Side-chain substitutions in a minibinder against a clostridial ferritin-like protein

The site on this ferritin-like domain-containing protein from Clostridia posed a problem of mixed chemistry. Its helices placed hydrophobic side chains, including F121, W125, L129, F133 and W137, among charged ones such as R42, D122, D130 and D132. A binder had to cover the former without leaving the latter cut off from both water and polar partners. All structures and binding outcomes here were predicted by computer, and none was measured.

The target sequence was: MDEKQVVQTLSWFYSLELGQVDLYNAQSHQVEDIYLKKALQRIAVIEQQHVDNMAAEIKKRGYNPSPVGDILGPFIARITGSVVGYAGPIAILRTDIAVEEKAMRDYKDFILKSGHDEHLFDLLWSNLLDEDFHTAWFANKLRELEKNQGKLHPGFVRH

The 92-residue starting binder was: DIFEEIYRIVDEMFSFASDDEEIRELEEEAKEILKKLERKKIPKDSLLLKSLANNLEDAKDFYIETGDRADVKMAVRKAKKALEMMEEKEKQ

The predicted pose of the binder on its target:
Amino acid sequence: MDEKQVVQTLSWFYSLELGQVDLYNAQSHQVEDIYLKKALQRIAVIEQQHVDNMAAEIKKRGYNPSPVGDILGPFIARITGSVVGYAGPIAILRTDIAVEEKAMRDYKDFILKSGHDEHLFDLLWSNLLDEDFHTAWFANKLRELEKNQGKLHPGFVRH
Amino acid sequence: DIFEEIYRIVDEMFSFASDDEEIRELEEEAKEILKKLERKKIPKDSLLLKSLANNLEDAKDFYIETGDRADVKMAVRKAKKALEMMEEKEKQ
Repeated sequence: MDEKQVVQTLSWFYSLELGQVDLYNAQSHQVEDIYLKKALQRIAVIEQQHVDNMAAEIKKRGYNPSPVGDILGPFIARITGSVVGYAGPIAILRTDIAVEEKAMRDYKDFILKSGHDEHLFDLLWSNLLDEDFHTAWFANKLRELEKNQGKLHPGFVRH
Repeated sequence: DIFEEIYRIVDEMFSFASDDEEIRELEEEAKEILKKLERKKIPKDSLLLKSLANNLEDAKDFYIETGDRADVKMAVRKAKKALEMMEEKEKQ
């Protein structure tokens, strides 16, 4: 990728990460489970660090960070097939897993297309590691909630 | 120094964990993985190592709050994933 293409891609991720911050904060205000609420708030803080790091990388390259649009709204509407409204914690976690898996795929694609910029490479891998952590956490929490509602889960739950 | 922070986080987390065979095995696995990462001589300002430290601290804090040992298992999984990503990065 050339420098302009890299900056355009960074701006795309800047917008994606802003969407994640907004999503997880909004969900944290809707959930009643204090553990899930705190986790969503903490994960939103990490996504804000991703936003700040993307902004810093764009500025370092001589450009102004600017959102390119709402990336997650259309994606979420497509995967849920539902009108915007309150969702229970299971539906929230399923949405979050899908969003995190999308982010992971997008980061992996960028890593494959990026040039040999050591700092950029380190940034992309670090963000990918965070998204992998969030995916795993959401998946474990979902498994726990579905088991408690009498829904059979294939994974192990060890207490 | 970053590894000193990481080891401190891991030691603190396992100090709160119940002392049984599963927990001892998880602690041994985590420390073995961290030793492998340390031998890779990763720069001290690595964002990947900072991400790992933050993820481990989050897992520790979640564990302390809930007592759910799934968060201890997540910490070990995260250290393992960081090692795998570093090895993939080296194939560059």

Helix 3 of the binder hydrogen-bonded to target D122, S126 and D130 and set F62 against target A39, R42 and W137. Helix 4 lay along target W125, L129, D132 and F133.

Variant 1 carried D45Y and N55H and scored far below the starting design. In a binder loop, Y45 rested on target F121, where D45 had only grazed target D122. On helix 3, H55 retained the asparagine's hydrogen bond to target D130 and its contact with F133. Binder S46 and K78, however, lost hydrogen bonds to target D122 and L129, respectively, which may have outweighed the new packing.

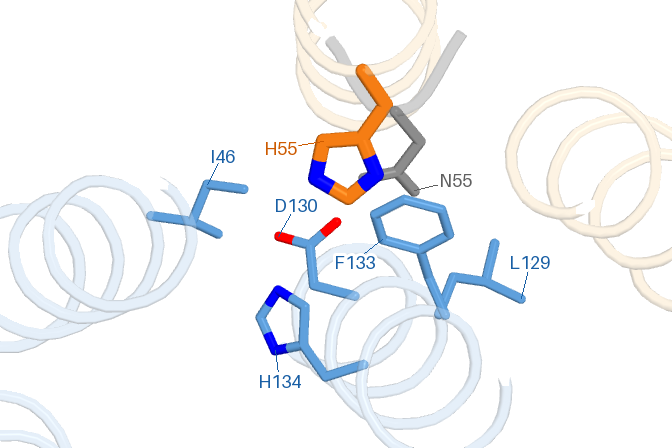
Binder substitution N55H, with the old side chain in gray, the new one in orange and target residues, including D130 and F133, in blue. The close-ups each come from a single predicted structure, whose polar contacts are dashed; only those that persist from model to model count as bonds in the text.

With D58R and R77H, in variant 2, the modelled interface deteriorated sharply. Binder D58 on helix 3 had formed a salt bridge with target R42, and binder R77 on helix 4 another with target D132. The variant could not be placed reliably, but arginine at 58 would face a like charge, and a mostly neutral histidine at 77 would pair poorly with aspartate.

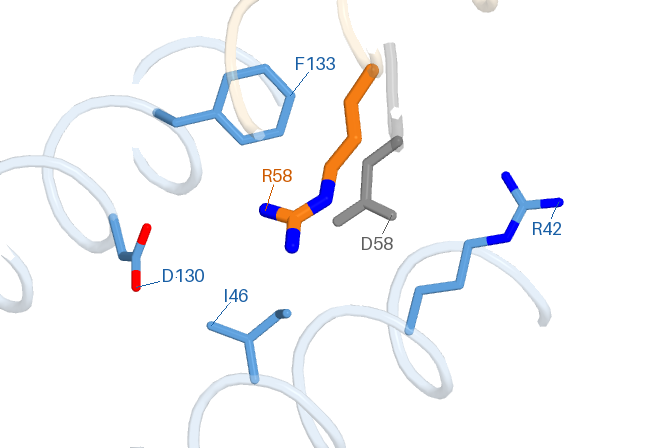
Binder substitution D58R beside target R42, I46, D130 and F133.

The L47Q and N54L pair of variant 3, both on helix 3, was predicted to be very harmful. Binder L47 had packed against target D122 and L123, while binder N54 had lightly touched target Q49. No dependable structure emerged, so a cost from making position 47 polar remained only a plausible explanation.

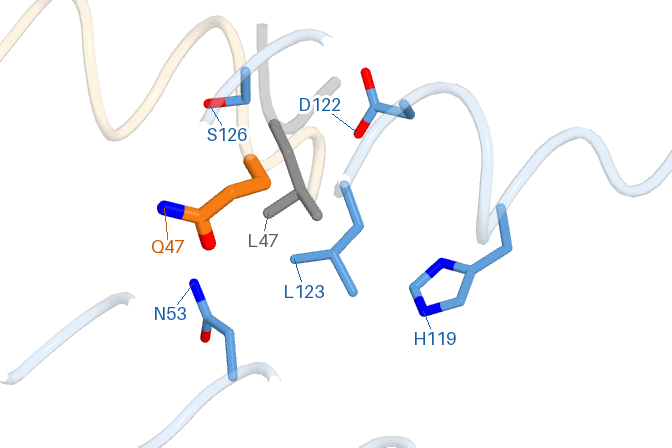
Binder substitution L47Q near target D122, L123 and S126.

Variant 4 combined E22Q, E65D and K73L and scored below the starting design. Binder positions 22 and 73 made no lasting target contact in either form. On helix 3, D65 preserved the salt bridge to target K38 but lost the glutamate's packing against it, as might be expected of a side chain one methylene shorter.

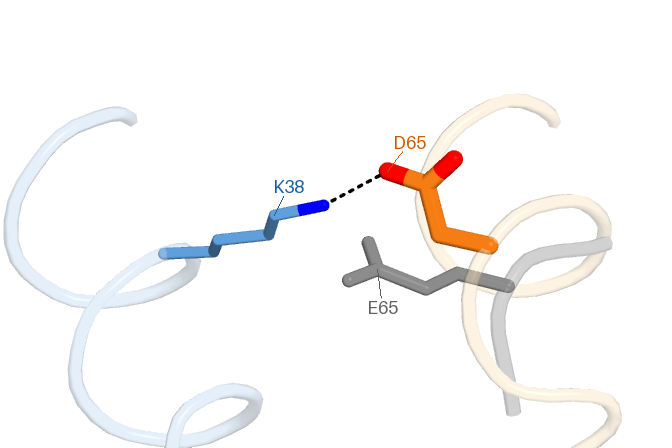
Binder substitution E65D with target K38.

Variant 5, with E22Q, D58E and K89V, scored far below the start. Although binder E58 kept its negative charge, it lost the salt bridge to target R42, suggesting that this pairing depended on side-chain length. On helix 4, V89 still met target W125 but no longer reached F121. Binder Q22 stayed away from the interface.

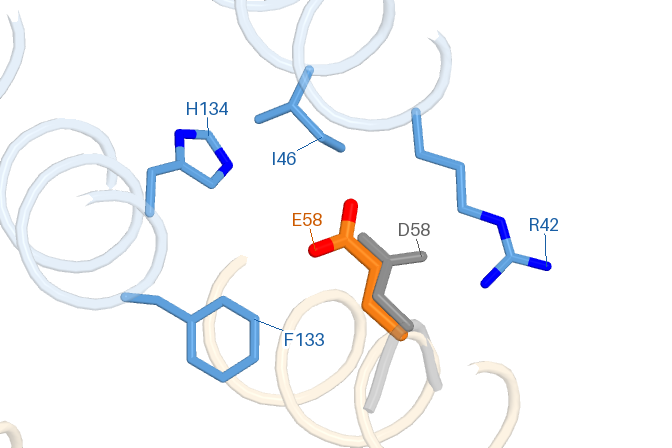
Binder substitution D58E among target R42, I46 and F133.

N54Y, F62L and K89N together made the modelled interface of variant 6 deteriorate greatly, and its binding geometry was uncertain. Leucine at binder position 62 may have filled the space between target A39, R42 and W137 less well than an aromatic ring. The added bulk near target Q49, or the loss of the long lysine lying on target F121 and W125, could also have contributed.

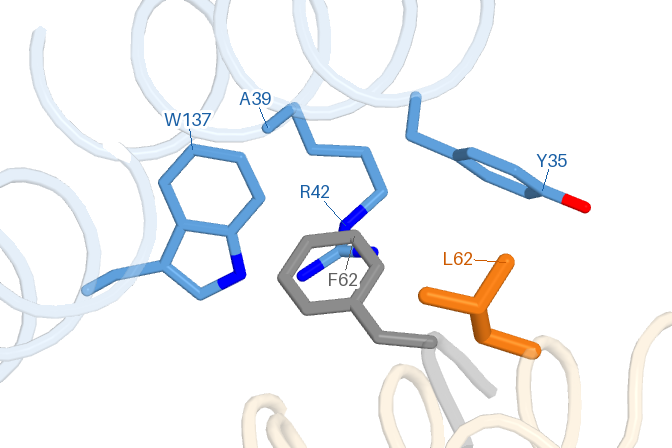
Binder substitution F62L with target Y35, A39, R42 and W137.

Variant 7 introduced L52F, K73V and E88Q, a set predicted to be strongly harmful. Binder L52 had brushed target L129, binder E88 had lain against target W125, and binder K73 had no stable partner on the target. With no trustworthy placement of the variant, these modest contacts did not explain the result.

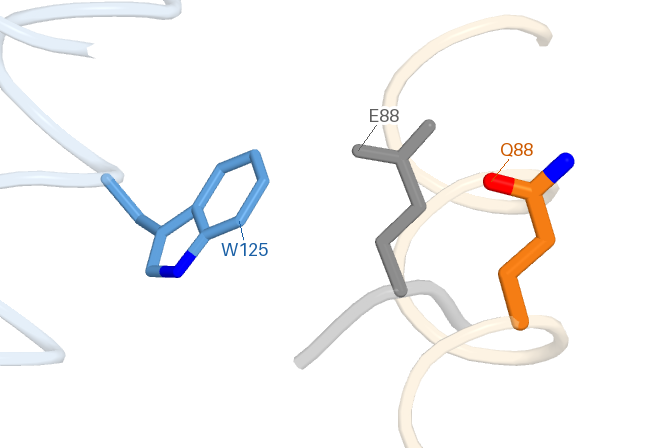
Binder substitution E88Q beside target W125, with the variant overlaid on the earlier design's pose.

Variant 8 contained S51M, M74I and R77K and scored far below the start, yielding no reliable complex. The small S51 on binder helix 3 had hydrogen-bonded to both target D130 and the backbone of target S126, a role that bulky methionine was unlikely to fill. The helix 4 substitutions were more conservative but altered side chains facing target D132, F133 and A136.

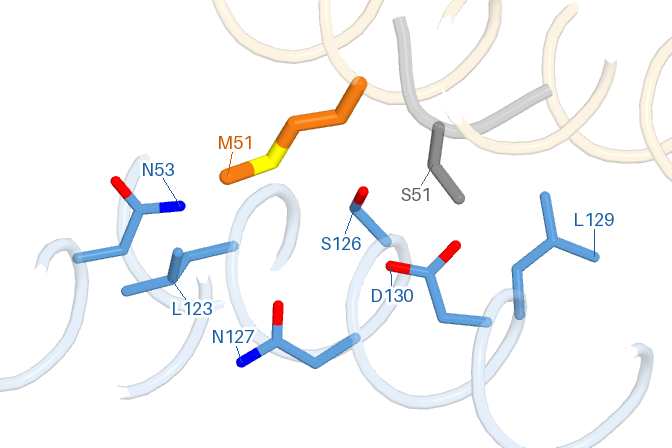
Binder substitution S51M near target S126, L129 and D130.

With D45F, E65A and M85A, in variant 9, the modelled interface improved. Binder F45 covered target F121 and D122, replacing a carboxylate near an acidic residue with a ring that could bury surface. Binder A65 gave up the salt bridge to target K38 and touched Y35 instead, while binder A85 kept contact with target W125 but not L128 or L129. Since the aromatic Y45 had appeared in a poorly scoring variant, a ring at 45 could not alone be credited. All three substitutions were carried forward in the new best design so far.

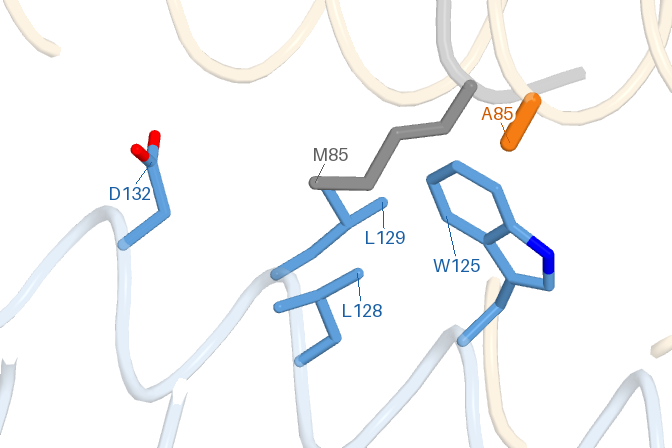
Binder substitution M85A with target W125, L128 and L129.

Variant 10 added L47H, S51N and R77Y and scored far below variant 9. The original side chains had supplied packing on target L123, hydrogen bonds to target S126 and D130, and the salt bridge to target D132, respectively. Their replacements could not be located with confidence, but tyrosine lacked the charge for that bridge, and asparagine may have been too large for the serine's place.

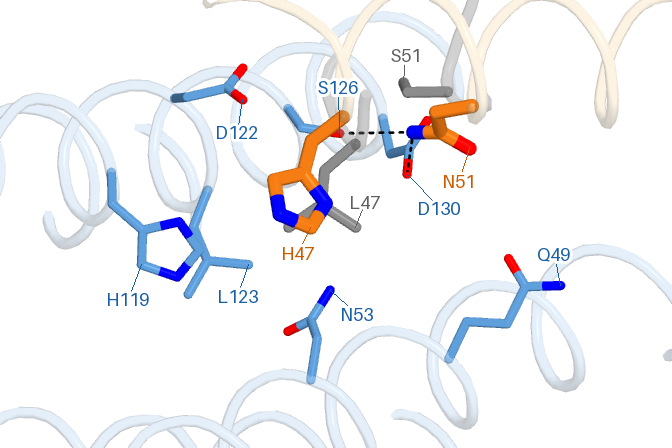
Binder substitutions L47H and S51N near target D122, L123, S126 and D130.

M74D and Q92L, in variant 11, were predicted to be harmful. Binder M74 had lain across target F133, A136 and W137, whereas D74 scarcely reached A136, probably because a short, charged side chain suited this nonpolar patch poorly. At the binder's C-terminus, L92 gained contact with target F121, apparently without compensating.

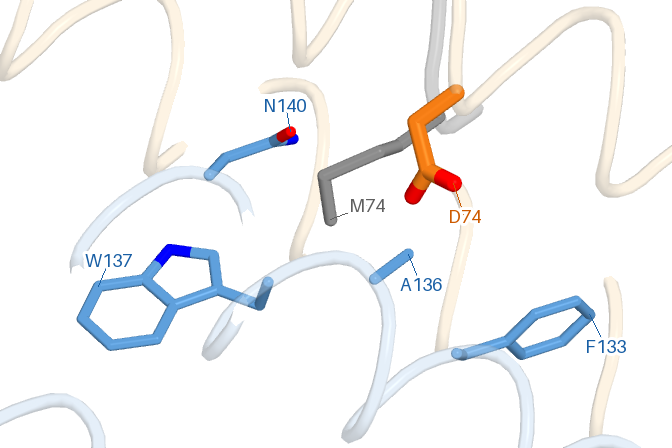
Binder substitution M74D facing target F133, A136 and W137.

Variant 12, bearing L48V, N55W and A85K, scored below the best design so far. On helix 3, V48 kept the backbone hydrogen bond to target D122 and the contact with W125, exchanging packing on L129 for D122 and S126. Binder W55 and K85 met target F133 and W125, respectively, as their smaller predecessors had, so the extra bulk brought no new partners. Binder R77 lost its salt bridge to target D132 while binder K78 gained one, leaving the cause unclear.

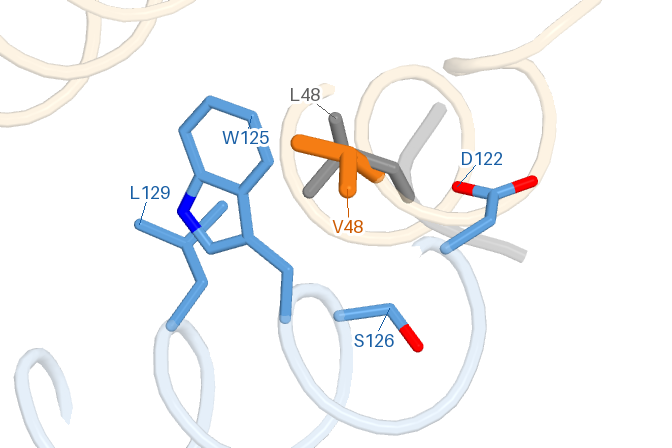
Binder substitution L48V with target D122, W125, S126 and L129.

In variant 13, N54Y and A65W caused the modelled interface to deteriorate severely. Binder Y54 traded a hydrogen bond to target Q49 for packing on I46, and binder W65 spread over target I34, Y35 and K38. The lost hydrogen bond, or the difficulty of seating two large rings on helix 3, may have cost more than the wider contact returned.

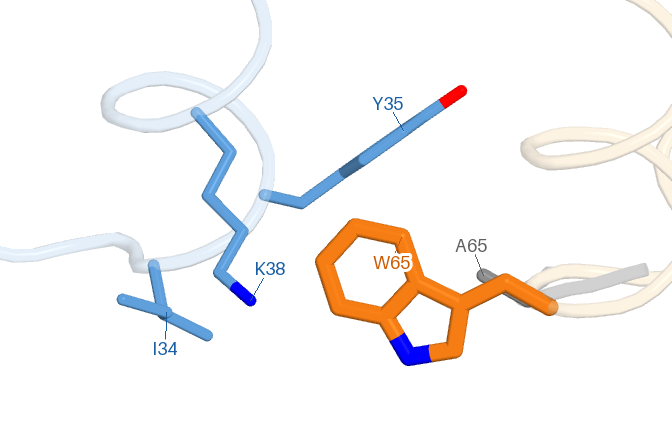
Binder substitution A65W beside target I34, Y35 and K38.

Variant 14 paired L48V with K89A and scored above variant 9, becoming the best design so far. Binder V48 made the same contacts as in variant 12, and binder A89 touched target W125 where the lysine had touched F121. The binder shifted, bringing its F45 onto target W125 and its D68 into a salt bridge with target K141. The contrast with variant 12 suggested that the accompanying substitutions made the difference, although the effect of L48V itself was not isolated.

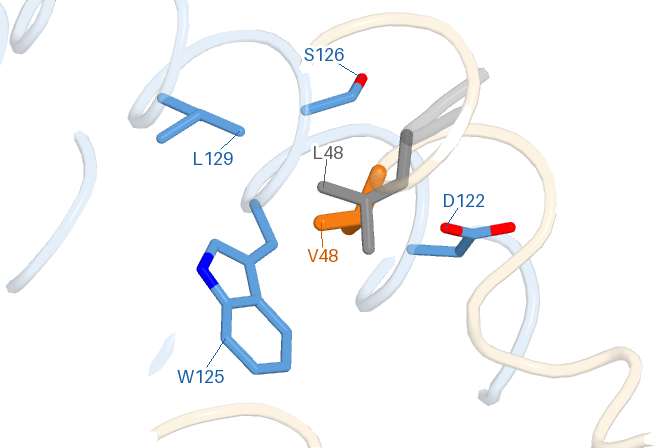
Binder substitution L48V in variant 14, among target D122, W125, S126 and L129.

Variant 15 added A70S, M74L and K78T, all on helix 4, and the set was predicted to be helpful relative to variant 14. Binder S70 packed against target N140 in place of a backbone hydrogen bond, and binder L74 preserved the methionine's contacts with target F133, A136 and W137. Binder T78 stayed on target F133 but gave up the lysine's salt bridge to D132. The binder moved again, its K44 pairing with target E118 and its F45 settling on target F121 and D122. More compact side chains at 74 and 78 may have allowed this adjustment.

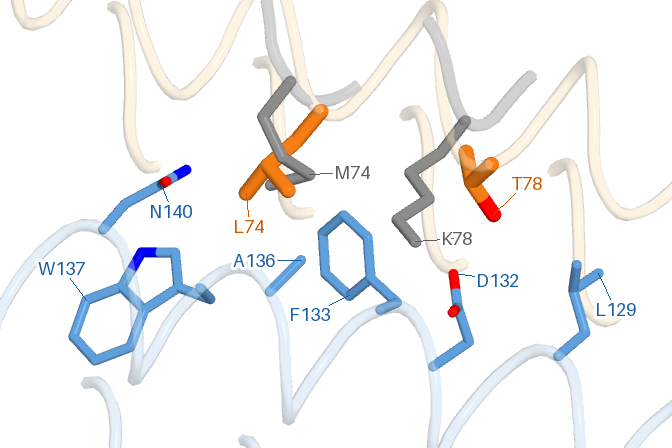
Binder substitutions M74L and K78T near target D132, F133, A136 and W137.

Variant 15 was the best design overall and scored far above the start, with a confidently predicted interface. It carried D45F, L48V, E65A, A70S, M74L, K78T, M85A and K89A.

Its sequence was: DIFEEIYRIVDEMFSFASDDEEIRELEEEAKEILKKLERKKIPKFSLVLKSLANNLEDAKDFYIATGDRSDVKLAVRTAKKALEAMEEAEKQ

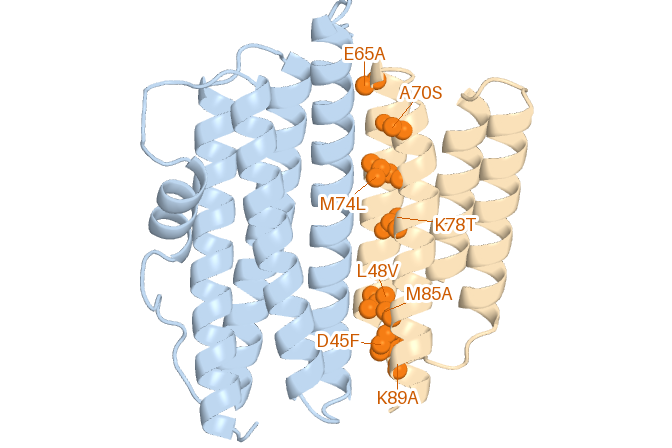
The final complex, with the target in pale blue, the binder in pale orange and side chains differing from the start as orange spheres.

Overall, the predictions favored a binder that met target D122 with backbone hydrogen bonds from positions 46 to 48, and target D130 with the small polar S51 and N55. They favored hydrophobic cover from binder F45 on target F121, binder L47 on target L123, and binder F62 and L74 on target F133 and W137. Complementary charges flanked this core, with binder K44, D58 and R77 facing target E118, R42 and D132, respectively, and binder D68 and D71 facing target K141. Compact side chains sufficed at binder positions 48, 65, 70, 78, 85 and 89. Because substitutions always came in groups, the preferences at single positions remained inferences. Within that limit, the predictions favored avoiding larger side chains at binder positions 51, 54 and 55, polar ones at 47, a charge at 74, and any replacement of binder D58, F62 or R77.